# Designing a minibinder against a DUF1871 domain-containing protein

The site on this DUF1871 domain-containing protein from Bacillales posed a mixed chemical problem. Leucine, isoleucine and phenylalanine side chains lay close to glutamates and an aspartate, so a binder had to cover nonpolar surface while leaving the neighbouring carboxylates with either water or polar partners.

Target sequence: MEEYILVKSIIDEWDPIGLLGLGCPDDEYLPEIRDIVALLPHAKSVDELALRIRQVFIKWFEEFLSIEKCYPVALKIWEAAKKT

Starting minibinder, 85 residues: QPPLPPNYAYIEWDGRLLEARAPDEELARGVSLIFARIPFQPDIPSEGDDVSVYFVADGELRVRHFRVLRVFRRRHGYLLKLELQ

Computed backbone of the complex, before any changes:
Amino acid sequence: MEEYILVKSIIDEWDPIGLLGLGCPDDEYLPEIRDIVALLPHAKSVDELALRIRQVFIKWFEEFLSIEKCYPVALKIWEAAKKT
Amino acid sequence: QPPLPPNYAYIEWDGRLLEARAPDEELARGVSLIFARIPFQPDIPSEGDDVSVYFVADGELRVRHFRVLRVFRRRHGYLLKLELQ
């Protein structure tokens, strides 16, 4: 639950598909956030986390976000998760 | 009548006009792939259909033509992944 709130705040700020910017409700990215939270304990590095986040968005949107776009978000999540 | 609010659009499909949310700035720039959202409803575009998106840019109603690549059922409506034609 704590990890969900943490990941949600980072993913919503990022808004990679632009859905929140379109005015979608604030739970729009729930499936993606749940997937990221589930994979987080298994990621062995920031680089791996970035690749897995990219895969989550391919899964849900078939949107091939570049690794360069995913890495800063992965770093934020990684650093925040290490503090908890 | 005033122009559509920001990021409101109409999708014309099969002679119908569907209220939609779509990114005005990306539409104005001619971005090749966009996402548009429509409310849940019985008749919606299918993958492979042609649609026209009417939106406001610079205070004027404009149109772009797309093919529907994918239709995603989300928690709050359908999400159309559209490819510029």
């Amino acid at each position: 639950m704590e990890e969900y709130i943490l990941v949600k705040s980072i993913i919503d700020e990022w808004d990679p598909i632009g859905l929140l910017g379109l005015g979608c409700p604030d739970d729009e990215y729930l499936p993606e956030i749940r997937d990221i939270v589930a994979l987080l304990p298994h990621a062995k590095s920031v680089d791996e986390l970035a690749l897995r986040i990219r895969q989550v968005f391919i899964k849900w949107f078939e949107e091939f976000l570049s690794i360069e776009k995913c890495y800063p978000v992965a770093l934020k999540i990684w650093e925040a998760a290490k503090k908890t | 009548q005033p122009p559509l609010p920001p990021n409101y659009a109409y999708i014309e499909w099969d002679g119908r006009l569907l209220e939609a949310r779509a990114p005005d700035e990306e539409l104005a720039r001619g971005v090749s792939l966009i996402f548009a959202r429509i409310p849940f409803q019985p008749d919606i575009p299918s993958e492979g259909d042609d649609v026209s998106v009417y939106f406001v840019a610079d205070g004027e109603l404009r149109v772009r033509h797309f093919r529907v690549l994918r239709v995603f059922r989300r928690r709050h409506g359908y999400l159309l992944k559209l490819e510029l034609q």

The starting design met the target with several strands and nearby loops. Each trial made one change to the template, meaning the best binder found up to that point. All structures and effects on binding were computed, so they are plausible estimates and not measurements.

## Trial 1: Arg70Tyr

Binder Arg70, on strand 5, lay against target Glu62 and formed a salt bridge with it. With Arg70Tyr, predicted binding improved relative to the starting design, and the variant became the template.

The tyrosine still rested on target Glu62, although the salt bridge was gone. An exposed ion pair often gains little over hydration of the separate charges, and a rigid ring may have covered the glutamate's methylene groups better than the flexible arginine did.

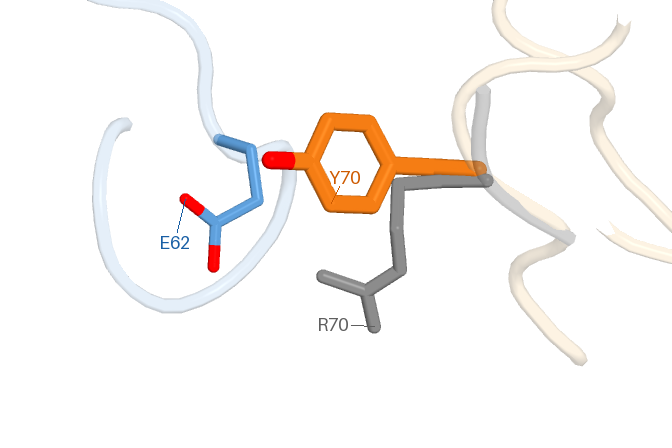
Arg70Tyr beside target Glu62, with the old side chain in gray, the new one in orange and the target in blue. These views use one predicted model apiece and draw its polar contacts as dashes; the discussion ignores those that don't recur across predictions.

## Trial 2: His76Trp

Binder His76 sat in a loop, touching target Pro25 and Asp27 and hydrogen bonding to the aspartate. Changing it to tryptophan greatly lowered the predicted affinity, and the template kept its histidine.

The indole contacted target Cys24, Pro25 and Glu28, with a hydrogen bond to Glu28 in place of the one to Asp27. The fused rings were probably too bulky to sit where the imidazole had, and their new contacts apparently did not make up for the poorer fit.

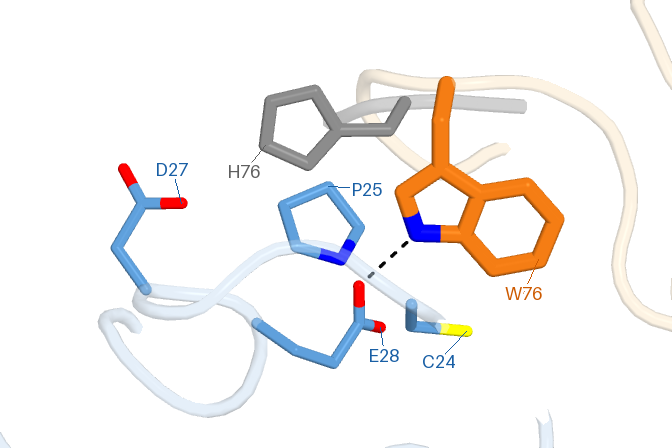
His76Trp with target Cys24, Pro25, Asp27 and Glu28.

## Trial 3: Arg21Leu

On strand 2, binder Arg21 donated a hydrogen bond to the backbone of target Leu22. Introducing Arg21Leu was predicted to raise binding, and the change joined Tyr70 in the template.

The leucine gave up the hydrogen bond and settled against target Leu22 and Gly23. A compact nonpolar side chain probably suited the target's leucine better than a guanidinium group, which is costly to pull out of water.

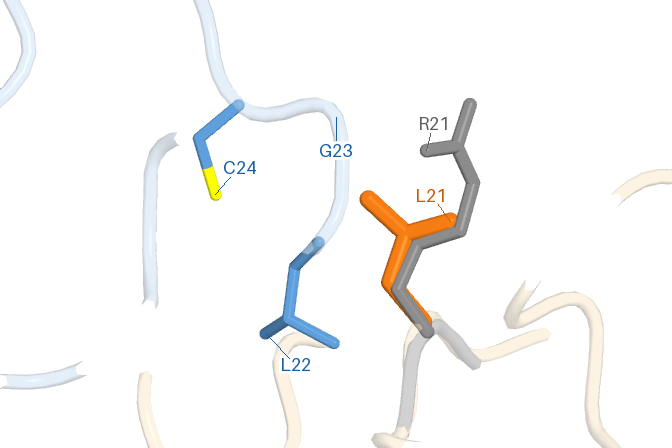
Arg21Leu with target Leu22, Gly23 and Cys24.

## Trial 4: His76Tyr

Tyrosine replaced the binder's loop histidine, which touched target Pro25 and hydrogen bonded to Asp27. Under His76Tyr, the modelled interface became neither clearly stronger nor weaker, and the template stayed as it was.

The tyrosine reproduced the histidine's contacts, and binder Arg75 gained a hydrogen bond to the backbone of target Asp27 without evident benefit. A single ring seemed to fit here where the wider indole had not.

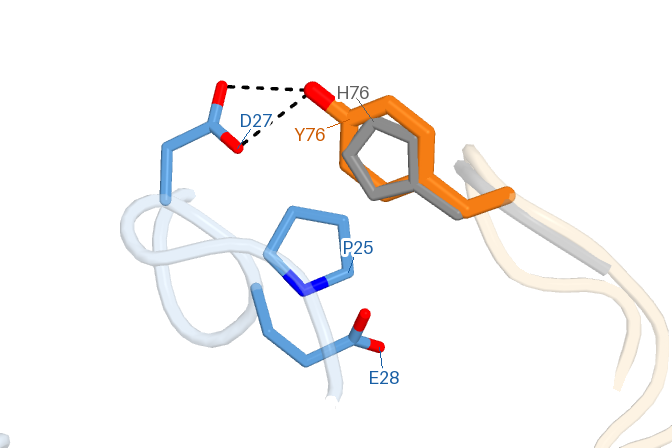
His76Tyr with target Pro25, Asp27 and Glu28.

## Trial 5: Ala22Glu

Binder Ala22, in the loop after strand 2, only grazed target Leu22. The Ala22Glu variant was predicted to be strongly affinity-lowering and was set aside.

The glutamate made the same marginal contact, so direct interactions did not explain the loss. An added negative charge may have been unwelcome near an acidic target, or the longer side chain may have disturbed the binder's loop.

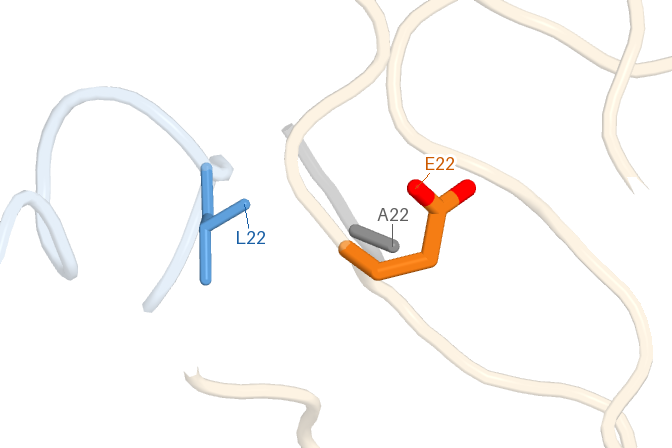
Ala22Glu in the binder, next to Leu22 of the target.

## Trial 6: Tyr70Gln

Binder Tyr70, which leaned on target Glu62 from strand 5, was changed to glutamine. The computed verdict was highly detrimental, and tyrosine was retained.

The glutamine stayed in contact with target Glu62 and added a hydrogen bond to it. As with the original arginine, a polar link to this carboxylate appeared to be worth less than the broad, rigid surface of a ring.

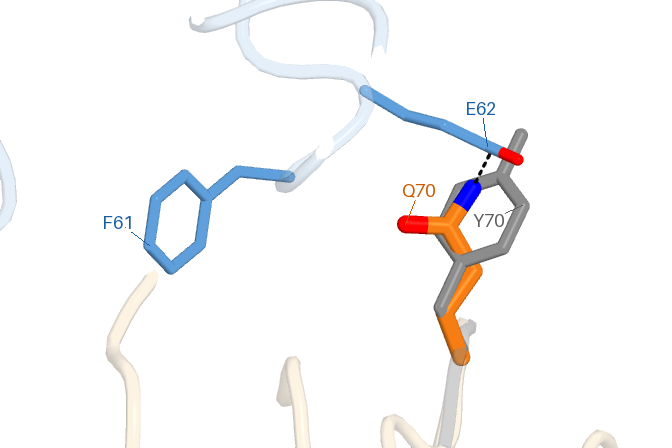
Tyr70Gln with target Phe61 and Glu62.

## Trial 7: Tyr70Arg

This change exchanged the tyrosine lying on target Glu62 for the original arginine, now in a binder carrying Leu21. Predicted binding weakened relative to the template, so Tyr70 stayed.

The salt bridge with target Glu62 returned, and the result agreed with the first trial. Arginine lost less than glutamine had, perhaps because its charge partly compensated for the missing ring.

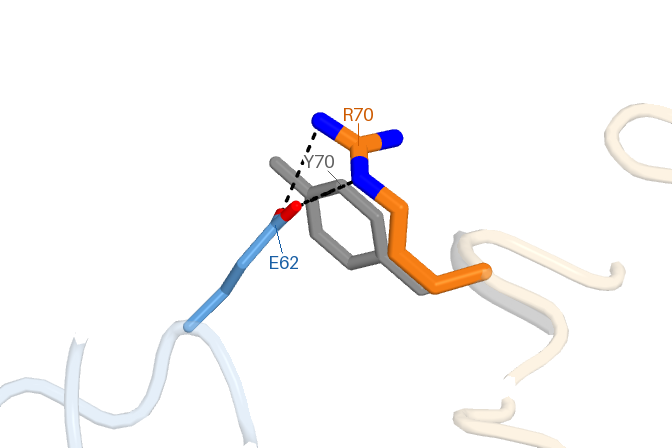
Tyr70Arg with target Glu62.

## Trial 8: Phe35Trp

From strand 3, binder Phe35 pressed against target Ile17, Phe61 and Glu63. With tryptophan in its place, the expected affinity was lower than the template's, and the change was dropped.

The indole kept target Ile17 and Phe61 but lost Glu63. Elsewhere, binder Leu21 reached target Cys24 and binder Arg75 reached target Pro31, while target Glu62 lost both its contact with binder Tyr70 and its backbone hydrogen bond with binder Lys81. Such scattered differences suggested that the larger ring had altered how the whole binder sat.

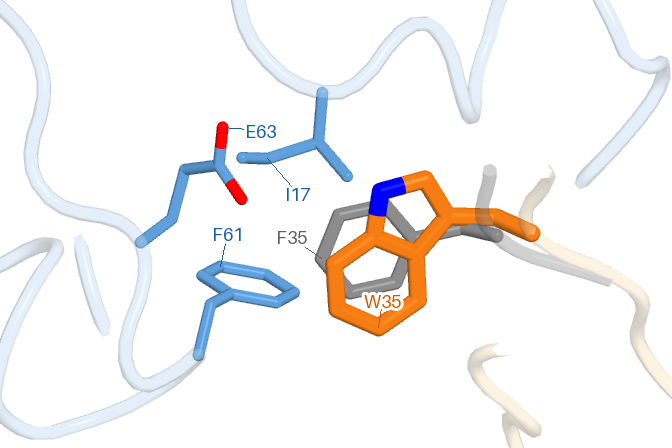
Phe35Trp with target Ile17, Phe61 and Glu63.

## Trial 9: Pro23Asp

Binder Pro23, a loop residue, rested on target Leu22. Introducing Pro23Asp was predicted to lower binding, and the proline remained.

The aspartate hardly reached target Leu22, and binder Asn7 lost a hydrogen bond that it made in the template to the backbone of target Gly21. A carboxylate is a poor partner for leucine, and removing the proline's backbone constraint may also have loosened the loop.

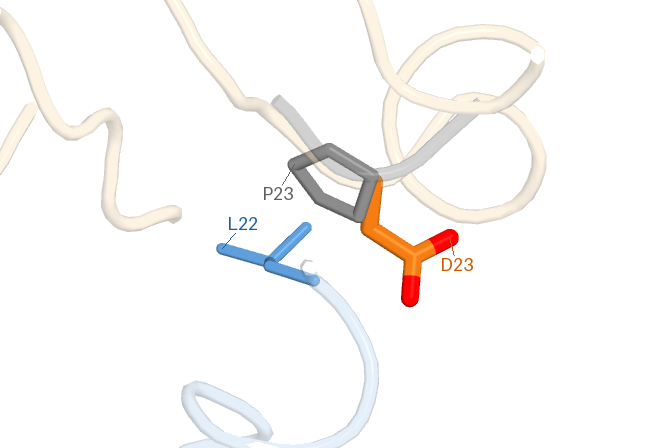
Pro23Asp with target Leu22.

## Trial 10: Pro23Leu

Leucine next replaced the same binder proline against target Leu22. Under Pro23Leu, the modelled interface became much weaker, and the template was left alone.

The new side chain maintained contact with target Leu22, while the hydrogen bond from binder Asn7 to target Gly21 again disappeared. Since a nonpolar replacement fared even worse than aspartate, proline's value probably lay more in its compact shape and fixed backbone than in hydrophobicity.

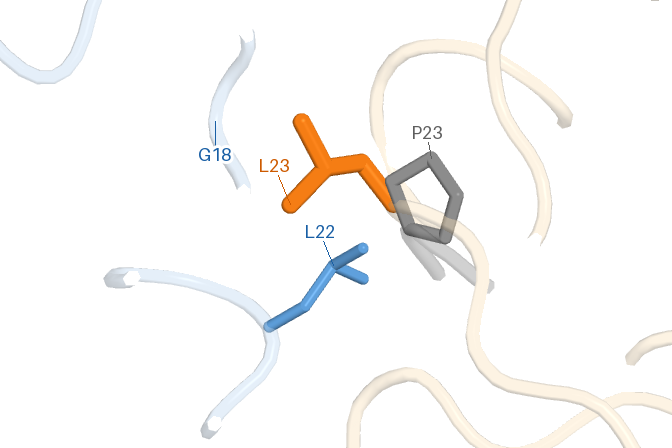
Pro23Leu with target Gly18 and Leu22.

## Trial 11: Asn7Phe

Binder Asn7, in the loop near the amino terminus, hydrogen bonded to the backbone of target Gly21 and touched target Leu22. Asn7Phe was predicted to be affinity-lowering and was not carried forward.

The phenyl ring lay over both target residues but could form no hydrogen bond. It may have crowded this spot, or screened the target's backbone from water without offering a polar partner.

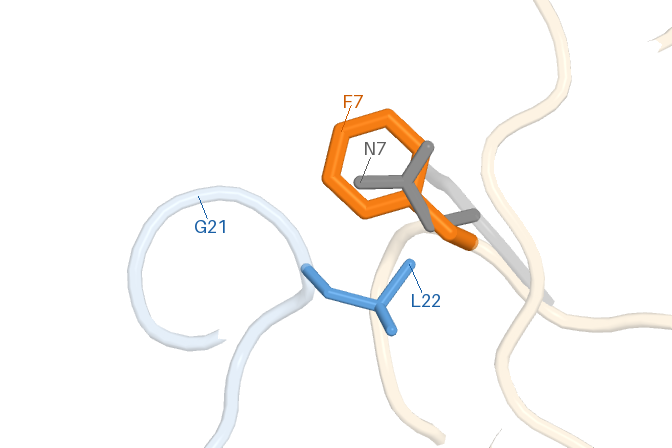
Asn7Phe with target Gly21 and Leu22.

## Trial 12: His76Ser

Binder His76, with its loop contacts to target Pro25 and Asp27, was shortened to serine. The computed effect was inconsequential, and histidine stayed in the template.

The serine touched only target Pro25, which implied that the hydrogen bond to Asp27 was dispensable. With histidine, tyrosine and serine all comparable, bulk remained the likeliest explanation for the tryptophan result.

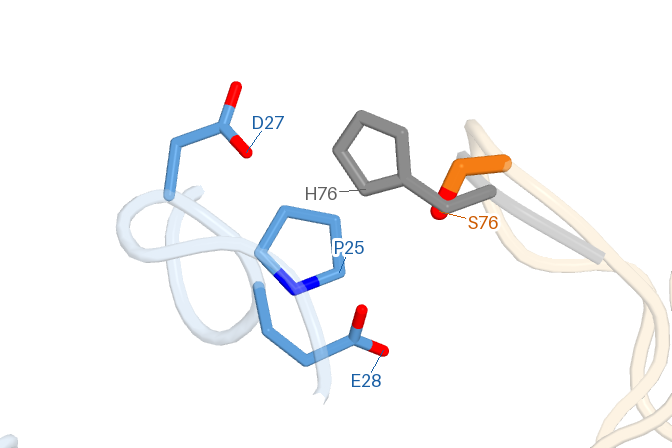
His76Ser with target Pro25, Asp27 and Glu28.

## Trial 13: Phe72Ile

On strand 5, binder Phe72 lay across target Phe61 and Glu62. With Phe72Ile, predicted binding was essentially unchanged, and the template kept phenylalanine.

The isoleucine contacted only target Phe61. Binder Tyr70 gained a hydrogen bond to that residue's backbone, while binder Phe35 lost touch with it and binder Lys81 lost its hydrogen bond to the backbone of target Glu62. These shifts may have balanced out, and a branched aliphatic group seemed an adequate substitute for the ring.

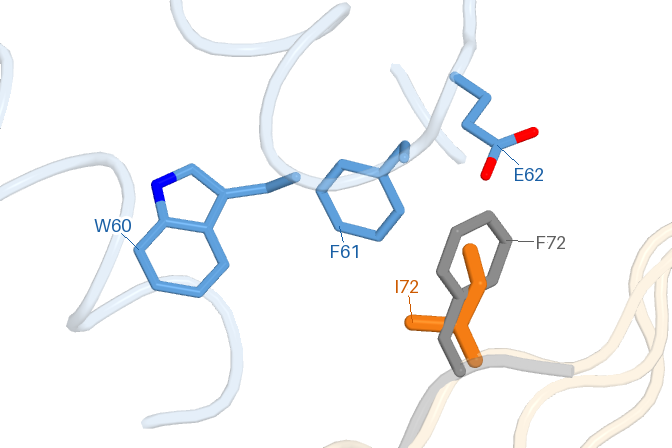
Phe72Ile with target Trp60, Phe61 and Glu62.

## Trial 14: Phe35Leu

Leucine replaced binder Phe35, the strand 3 ring that met target Ile17, Phe61 and Glu63. Relative to the template, the predicted affinity fell sharply, and the change was discarded.

The leucine only skimmed target Ile17 and Leu22, and the surrounding contacts shifted just as they had with tryptophan. Leucine was apparently too small to span this hydrophobic patch and tryptophan too large to sit well on it, which pointed to a close shape match for phenylalanine.

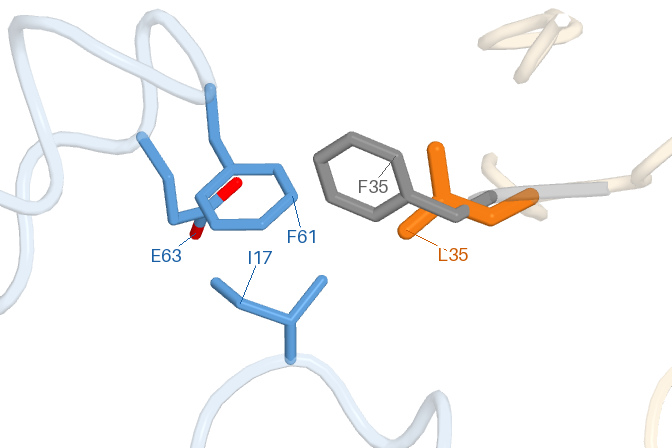
Phe35Leu with target Ile17, Phe61 and Glu63.

## Trial 15: Ala22Thr

The binder's loop residue Ala22 made only glancing contact with target Leu22. Introducing Ala22Thr lowered the computed binding, so alanine was kept.

The threonine was just as peripheral, and binder Asn7 lost its hydrogen bond to target Gly21. A penalty for a neutral residue suggested that size or backbone preference mattered in this loop, with charge perhaps adding to the larger loss seen for glutamate.

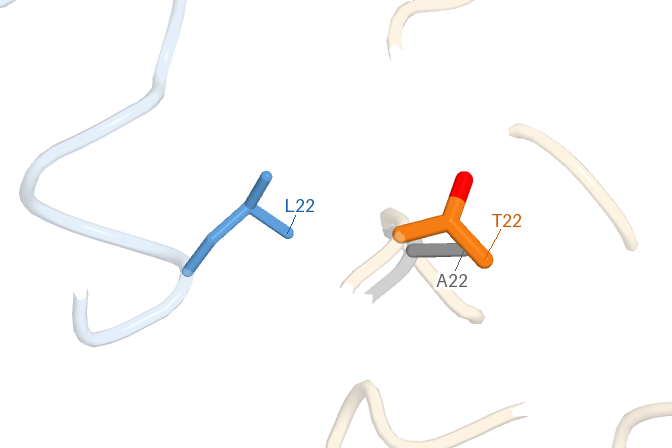
Ala22Thr in the binder, next to Leu22 of the target.

## Trial 16: Asn7Gln

Binder Asn7, which bonded to the backbone of target Gly21 and lay against target Leu22, was lengthened by a methylene group. Under Asn7Gln, the modelled interface stayed about as strong, and the template was not updated.

The glutamine merely brushed both target residues and made no hydrogen bond. That bond therefore seemed to contribute little, and its loss alone was unlikely to explain the results for Asn7Phe or for the changes at binder positions 22 and 23.

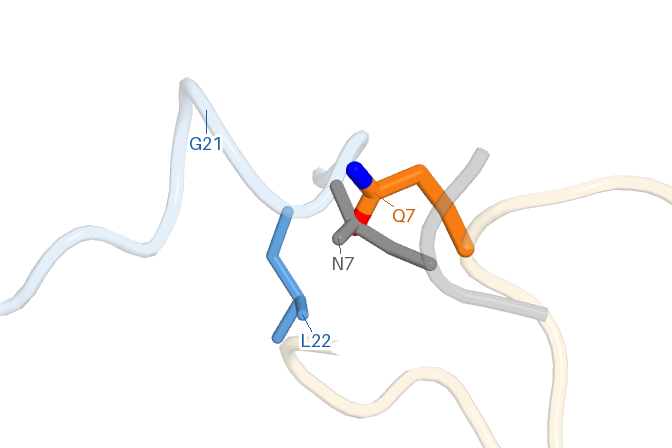
Asn7Gln with target Gly21 and Leu22.

## Trial 17: Arg37Met

In the template, binder Arg37 on strand 3 was only just in reach of target Cys24 and Pro25. Arg37Met was predicted to be affinity-enhancing, and the variant became the template.

The methionine made similarly faint contact, with target Cys24 and Glu28, so the contacts did not account for the gain. One possibility was that the arginine had been partly shielded from water without a salt bridge in return, a cost that a neutral side chain avoided.

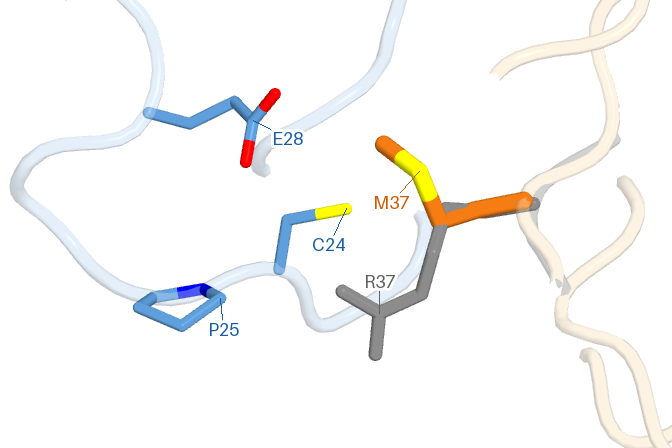
Arg37Met with target Cys24, Pro25 and Glu28.

## The final design: Arg21Leu, Arg37Met and Arg70Tyr

The best design combined Arg21Leu, Arg37Met and Arg70Tyr. It was predicted to bind far better than the starting design, and its interface was modelled with confidence.

Final sequence: QPPLPPNYAYIEWDGRLLEALAPDEELARGVSLIFAMIPFQPDIPSEGDDVSVYFVADGELRVRHFRVLYVFRRRHGYLLKLELQ

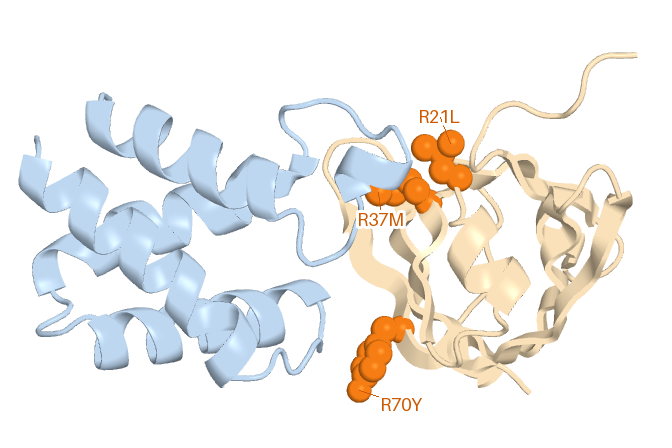
The whole final complex, with the target in pale blue, the binder in pale orange and the side chains changed by Arg21Leu, Arg37Met and Arg70Tyr as orange spheres.

## What this target wants from a binder

The predictions favored a hydrophobic centre in which binder Phe35, Phe72 and Leu79 gathered around target Phe61. Binder position 35 needed phenylalanine over either leucine or tryptophan, whereas position 72 also accepted isoleucine, and position 79 was not varied. Near target Leu22, the preferred binder residues were leucine at 21, a small alanine at 22 and a rigid proline at 23.

Despite the target's acidity, the predictions favored uncharged side chains over arginine at binder positions 21, 37 and 70, with methionine at 37 and a tyrosine ring at 70. Positive charge remained where binder Arg74 paired with target Glu28 and Glu32, binder Arg75 with target Asp27, and binder Lys81 with target Glu63, although no trial tested what those salt bridges were worth.

Binder positions 7 and 76 were more forgiving, taking asparagine or glutamine at the former and histidine, tyrosine or serine at the latter. The predictions argued against phenylalanine at 7, tryptophan at 76, enlarging Ala22, replacing Pro23 or resizing Phe35, and against trading the ring at 70 for a hydrogen bond or salt bridge.